# Editing an antibody against allophanate hydrolase subunit 1

The target is allophanate hydrolase subunit 1 from Neobacillus bataviensis: MTMIEIKSLGDVAIQVSFGNQINEEIQREIQRFITGLKKAKIKGIIEWVPAYCTVVIYYQPEVISYHVLEKILKSNLFCR

The starting antibody Fv, with heavy and light chains each numbered sequentially, is: VH: EVQLVESGGGLVQPGGSLRLSCAASGFTLDDYVMHWVRQAPGKGLEWVASIYPEVGETYYADSVKGRFTISADTSKNTAYLQMNSLRAEDTAVYYCAREGLIGNDEYWGQGTLVTVSS VL: DIQMTQSPSSLSASVGDRVTITCRASQSISNYLAWYQQKPGKAPKLLIYSASTLYSGVPSRFSGSRSGTDFTLTISSLQPEDFATYYCQQQYSKRYTFGQGTKVEIK

Predicted structure:
């Protein structure tokens, strides 16, 4: 996972981008990321919606802030 | 072995200050939320403050906001609670606790007693 | 802040009894509710998190449930070591709050 970009989508979602072109490597990275989301059970995440090059994560900002969630998603602890 | 050791409690006069320390071992603070929770003698638990050391976010109970400051020094693997303008109602055992950012991983220290009295 | 109203304040029960303790939140907190046990002179111990998930190492006689903003801790068959005070805690807000506690005394 060479580069992921994370940005907010409004007040209650975060978009994780894995690239700008569909390929097998990006598909594998998205599948691994989703498996990580399922295992980590991060407090405050409601659901996620994968697409070709992105995963949109819906969360409760009362429970977990954008900045904390962003740090978790970029951390070595999460993507292990 | 995970350990949290609180220190710095003691007797202090109203209006005084104390700094509590929570020394962590067996883990790094970066991966956790650190909390201070207090319990006045014969009373229930009261959450006091939290810090997310990795991002520096802090939160306080209204009863201590403006008087207490939570901080962390990740190089010393230690969290702190600076308590200023102490009042009799701040008399309590102060616990530090960790909460995992990933998974459900919680640990509490033994507590340190703070007594605010003339 | 989110208020947690816990009842009863105390109860007495015999070994083997089924015990229930309730906690009501002043607003929706989803499932972000924890239950703690505290014995005199000791730090609290986590029993249940996410309303109904048993913490590692906790005996299976403990269970938790949710109905809207009402949360219940159940001890299916009270044991002598369950003499303690129990607290609920909402973890929905970053400004956590506890219920006032329920003291369980063994008859």

Nothing here is measured in the laboratory; all structures and binding effects are computational predictions.

## Round 1

The first edit is V to T at heavy position 55, in CDR-H2, where valine rests against target V68 and K71. As a result, predicted affinity falls sharply relative to the baseline, the best design so far. No reliable binding pose emerges. Threonine resembles valine in shape but replaces a methyl with a hydroxyl, which may suit this nonpolar contact poorly.

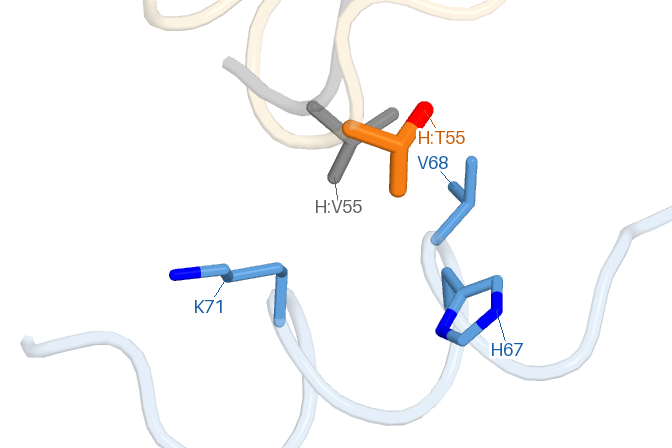
Heavy V to T at position 55, overlaid on the earlier pose, with the old side chain gray, the new one orange, and target H67, V68 and K71 blue. Only one of the repeated predictions is pictured each time, with dashes for its possible hydrogen bonds; the text counts only contacts that most of the models share.

## Round 2

The edit is Y to D at heavy position 59, a CDR-H2 residue that only grazes target S65. This variant is predicted to bind less strongly than the baseline. D59 makes no lasting contact, and although heavy Y52 gains target K71, light K94 loses its backbone hydrogen bond to target E62 and its packing on I64 and S65. The tyrosine may help position K94.

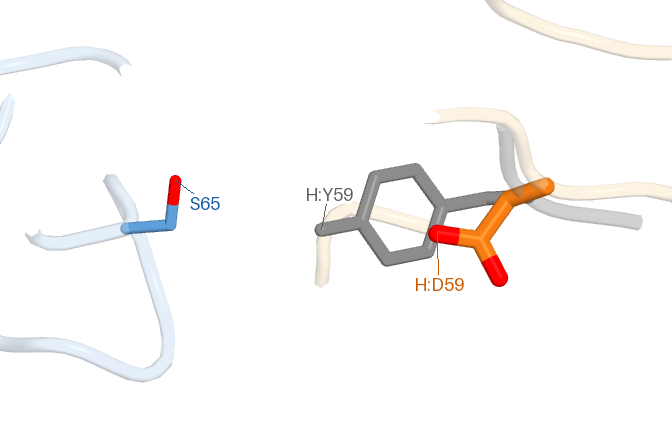
Heavy Y to D at position 59, with target S65.

## Round 3

Two edits come together: Y to R at heavy position 52 and Y to H at light position 32. Heavy Y52 lies against target V68, while light Y32 packs against target K43 and V63 and hydrogen-bonds to Q60 and the G44 backbone. The predicted effect on target engagement is a large reduction. The complex has no dependable pose, and either edit, or both, could be responsible.

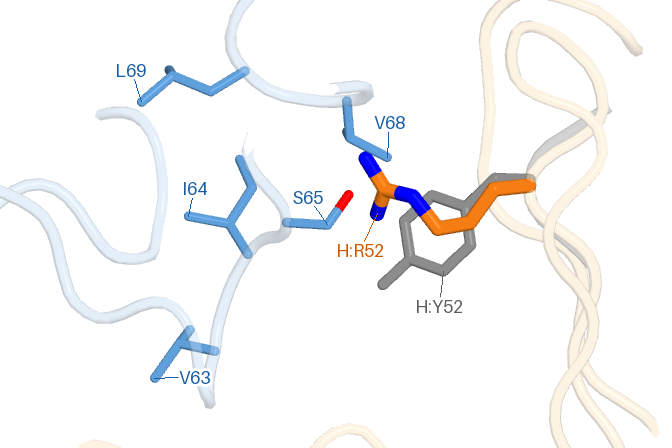
Heavy Y to R at position 52, overlaid on the earlier pose near target residues V63 through L69.

## Round 4

The edit is E to T at heavy position 106, a CDR-H3 residue with no stable target contact. Put simply, the binder is predicted to stick more tightly, and this variant becomes the baseline. T106 also stays clear of the target, but heavy L101 gains packing and a backbone-to-backbone hydrogen bond with target K43, while heavy I102 loses target L77. The benefit is presumably indirect, through how the loop settles.

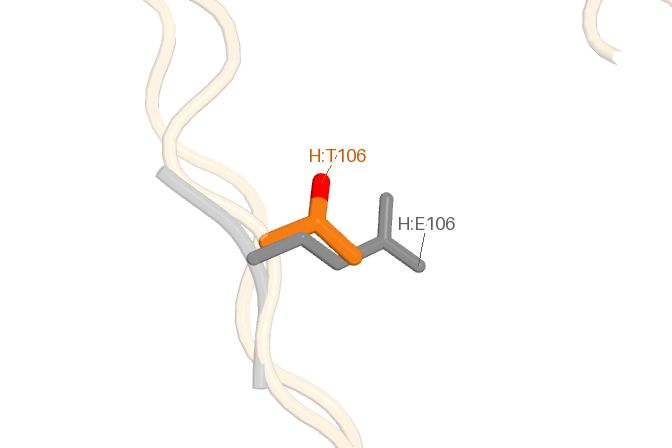
Heavy E to T at position 106, with no target residue near enough to draw.

## Round 5

The edit is Y to L at light position 32, in CDR-L1. The tyrosine now covers target K43, G44 and V63 and hydrogen-bonds to Q60. Should the binder carry this edit, its affinity is expected to fall. Leucine keeps K43 and V63 but loses G44 and Q60, and heavy L101 lets go of K43. Nonpolar bulk alone seems an incomplete substitute for a ring that can hydrogen-bond.

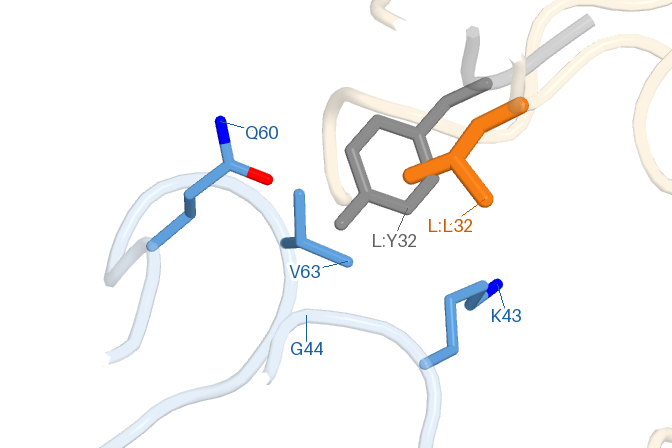
Light Y to L at position 32, with target K43, G44, Q60 and V63.

## Round 6

The edit is E to H at heavy position 57, in CDR-H2, where glutamate hydrogen-bonds to target S65. In this variant, the modelled bond with the target is much weaker than in the baseline. The pose shifts, and H57 instead packs against target E62 and hydrogen-bonds to its backbone. Heavy Y52 moves from target V68 to V63, and target K71 trades its salt bridge with heavy E54 for one with heavy D31. The S65 bond may help hold the binder in register.

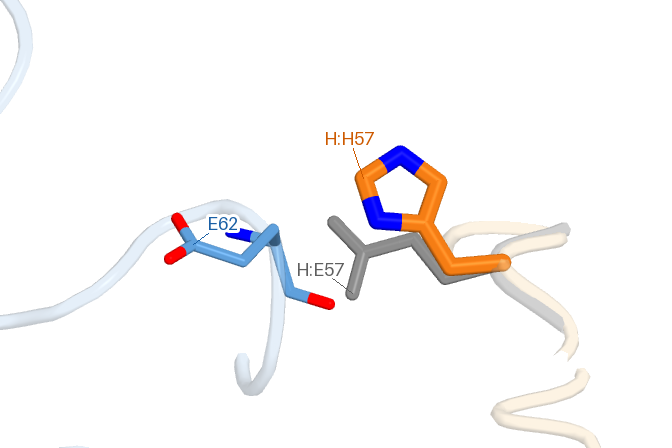
Heavy E to H at position 57 near target E62, with the old binder overlaid on the new pose.

## Round 7

The edit is E to D at heavy position 54, whose glutamate packs against target K71 and forms a salt bridge with it. As a result, predicted affinity roughly holds, and the baseline is unchanged. The shorter aspartate only brushes K71, and heavy V55 loses target H67. This salt bridge apparently contributes little, as is common for charge pairs exposed to water.

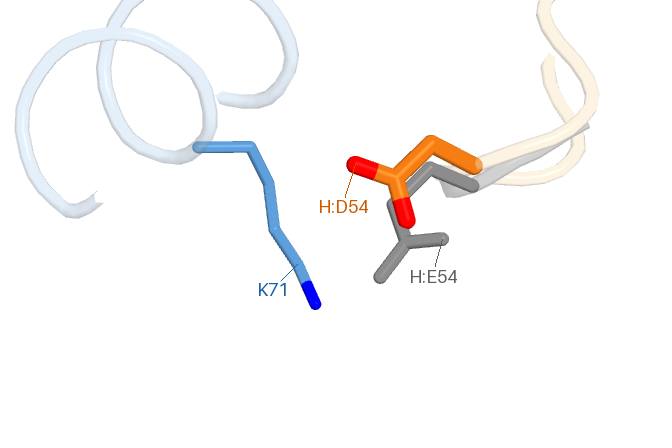
Heavy E to D at position 54, with target K71.

## Round 8

The edit is Y to R at light position 32, the tyrosine touching target K43, G44, Q60 and V63. This variant is predicted to bind far less strongly. No credible pose is found. Arginine removes the aromatic ring and would put a positive charge beside K43, both plausible penalties.

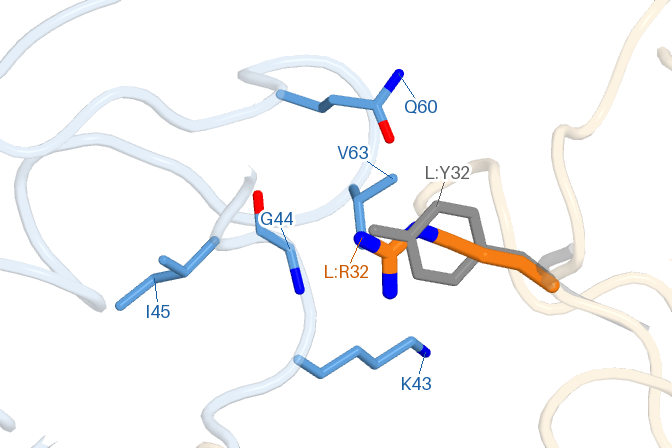
Light Y to R at position 32, overlaid on the earlier pose near target K43, G44, Q60 and V63.

## Round 9

The edit is E to D at heavy position 99, the CDR-H3 residue salt-bridged to target K43. The computed effect on target engagement is a reduction. The bridge survives, but heavy L101 and the light Q91 backbone lose K43, and new packing on target L77 and F78 does not compensate. A shorter acid may hold the lysine where its other partners cannot reach it.

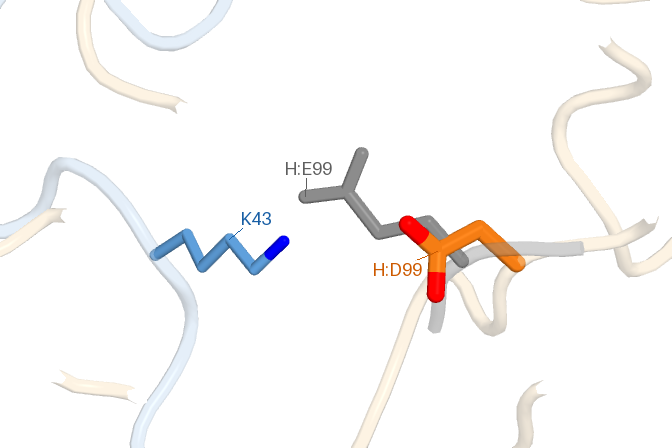
Heavy E to D at position 99, with target K43.

## Round 10

The edits are E to W at heavy position 57 and L to V at heavy position 101. E57 hydrogen-bonds to target S65, while L101 packs against target K43 and I72 and bonds to the K43 backbone. In short, the binder is expected to stick far less tightly. It finds no convincing pose. Tryptophan might crowd S65 and valine might fall short of its partners, but the effects cannot be separated.

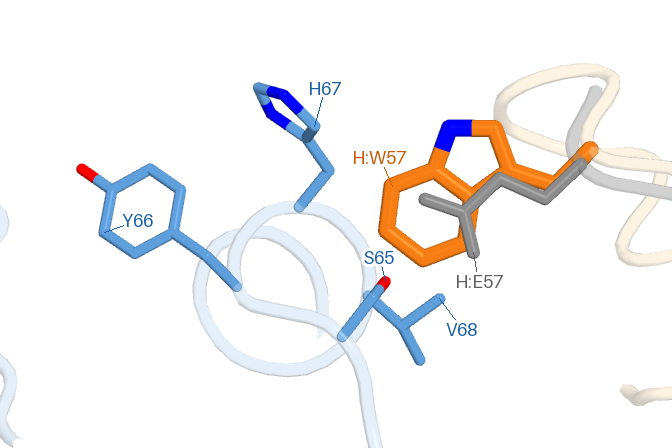
Heavy E to W at position 57, overlaid on the earlier pose near target S65, Y66, H67 and V68.

## Round 11

The edit is E to Y at heavy position 99, the acidic partner of target K43. Should the binder carry it, predicted affinity drops steeply. The complex lacks a trustworthy pose. Tyrosine cancels the charge pairing and probably adds too much bulk where several residues converge on the lysine.

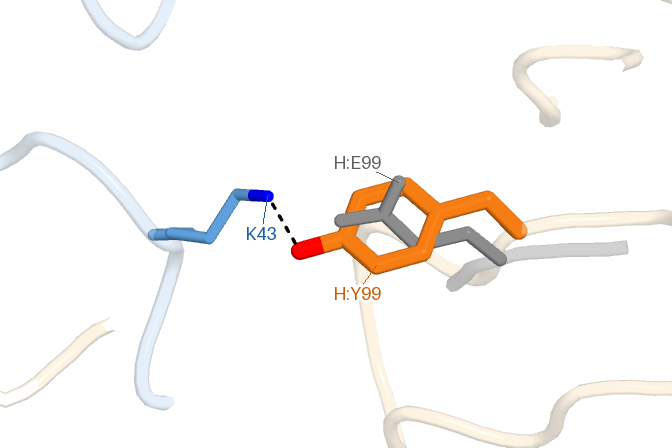
Heavy E to Y at position 99, with target K43.

## Round 12

The edit is V to F at heavy position 33, in CDR-H1, where valine makes no consistent target contact. In this variant, the predicted bond with the target is stronger, so it becomes the baseline, with T106 retained. F33 reaches target V68, heavy Y32 and I102 gain target L77, and heavy L101 gains target I64, though light K94 stops packing against target E62. The ring likely fills a gap over a hydrophobic patch.

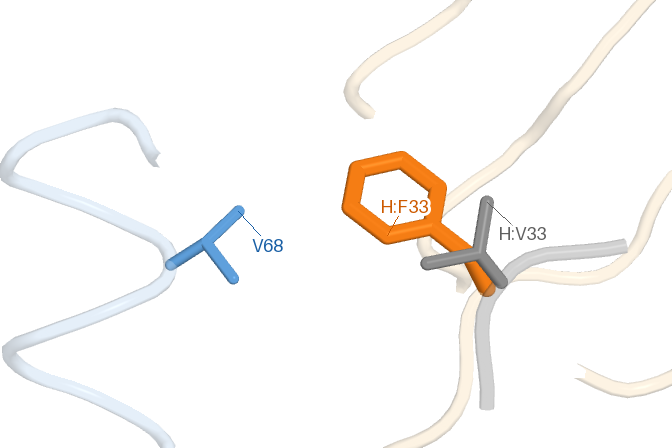
Heavy V to F at position 33, with target V68.

## Round 13

The edits are Y to L at heavy position 52, which contacts target V68, and Y to K at light position 92, a CDR-L3 residue lying against target E62 and V63. As a result, predicted affinity decreases greatly. L52 keeps V68, but K92 retains only V63, forming no salt bridge with E62. Heavy Y32, V55 and L101 also lose contacts, though L101 gains target K71. Losing either ring could loosen the fit.

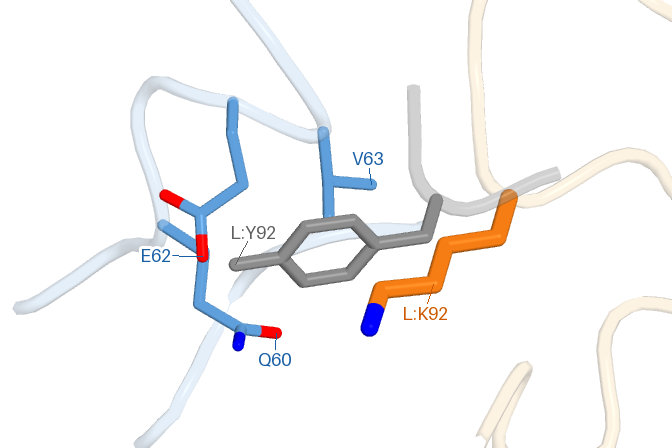
Light Y to K at position 92, with target Q60, E62 and V63.

## Round 14

The edit is Y to N at heavy position 52, on target V68. This variant is predicted to bind much less strongly. No well-defined pose results. A small polar amide is probably a poor replacement for an aromatic ring on this nonpolar surface.

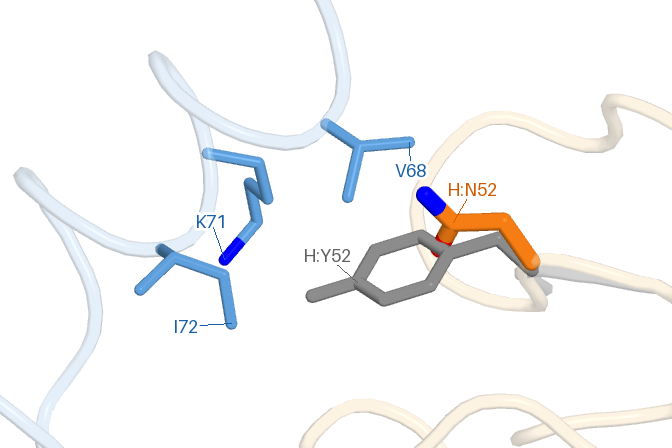
Heavy Y to N at position 52, overlaid on the earlier pose near target V68, K71 and I72.

## Round 15

The edits are Y to L at heavy position 52, on target V68, and Y to W at light position 32, on target K43, G44, Q60 and V63. The predicted effect on target engagement is a severe reduction. Both new residues keep those contacts, yet heavy V55 loses target H67 and V68, and heavy Y32 loses target L77. The V68 and L77 losses repeat round 13, casting suspicion on the shared L52 without isolating it.

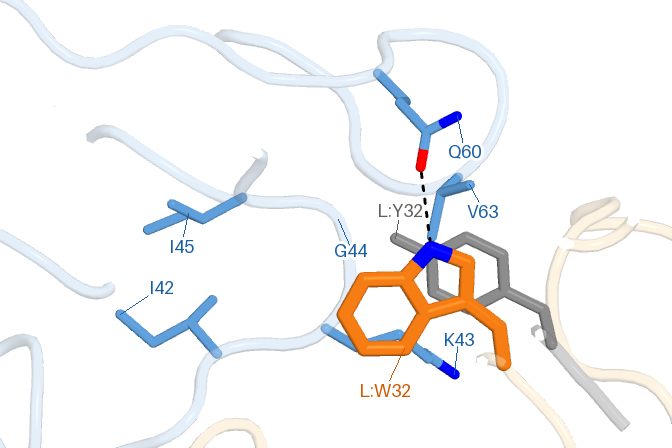
Light Y to W at position 32, with target residues including K43, G44, Q60 and V63.

## Round 16

The edits are E to G at heavy position 54, which packs against target K71, and G to N at heavy position 103, which skims target A40 and K41. Put simply, the binder is predicted to stick more tightly, and both edits join the baseline. G54 only grazes K71, while N103 lightly touches target K39, A40 and K41. These faint contacts do not explain the gain, and neither edit can be credited alone.

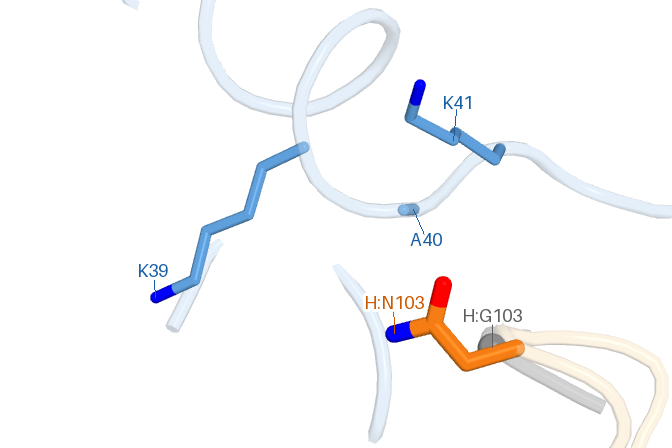
Heavy G to N at position 103, with target K39, A40 and K41.

## Round 17

The edits are Y to A at heavy position 52, now against target V68 and K71, and E to S at heavy position 99, the partner of target K43. Should the binder carry both, its affinity is expected to fall. A52 scarcely reaches V68, S99 makes no stable contact, and the heavy D31 salt bridge to K71 disappears. Lost packing and charge pairing probably both matter, but the contacts do not explain why the decline is milder than with N52 alone.

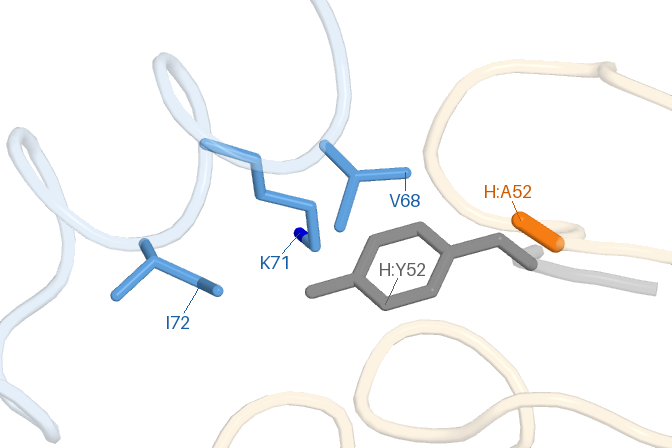
Heavy Y to A at position 52, with target V68, K71 and I72.

## The resulting design

The best design comes from round 16 and carries heavy F33, G54, N103 and T106. It has a confidently modelled interface and is predicted to bind far better than the start.

Its sequence is: VH: EVQLVESGGGLVQPGGSLRLSCAASGFTLDDYFMHWVRQAPGKGLEWVASIYPGVGETYYADSVKGRFTISADTSKNTAYLQMNSLRAEDTAVYYCAREGLINNDTYWGQGTLVTVSS VL: DIQMTQSPSSLSASVGDRVTITCRASQSISNYLAWYQQKPGKAPKLLIYSASTLYSGVPSRFSGSRSGTDFTLTISSLQPEDFATYYCQQQYSKRYTFGQGTKVEIK

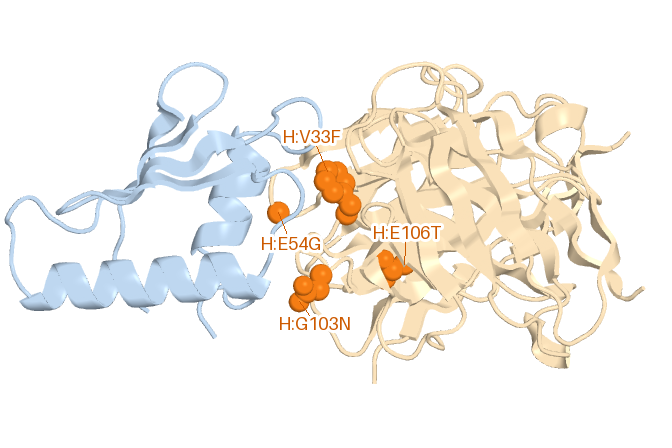
The whole final complex, with the target pale blue, the binder pale orange, and side chains that differ from the start as orange spheres.

## What this target wants

The predictions favor surrounding target K43 with a full-length acid at heavy E99, packing from heavy L101 and light Y32, and hydrogen bonds from light Y96 and the backbones of light Q91 and heavy L101. Tyrosine suits light position 32 because it also reaches target Q60.

Over target V68, they favor aromatic and nonpolar side chains: heavy F33, Y52 and V55. Heavy I102 covers target A40, I72 and L77. Along target P61 to S65, the favored design keeps heavy E57 and light Y92 and K94, with heavy Y59 as likely support. Heavy position 54 needs no salt bridge, and heavy position 106 prefers threonine to glutamate without touching the target.

The predictions argue against polar replacements over target V68, a positive charge beside K43, and rings at heavy positions 57 or 99. They also discourage replacing the interface tyrosines, even when the substitute appears to keep the same contacts.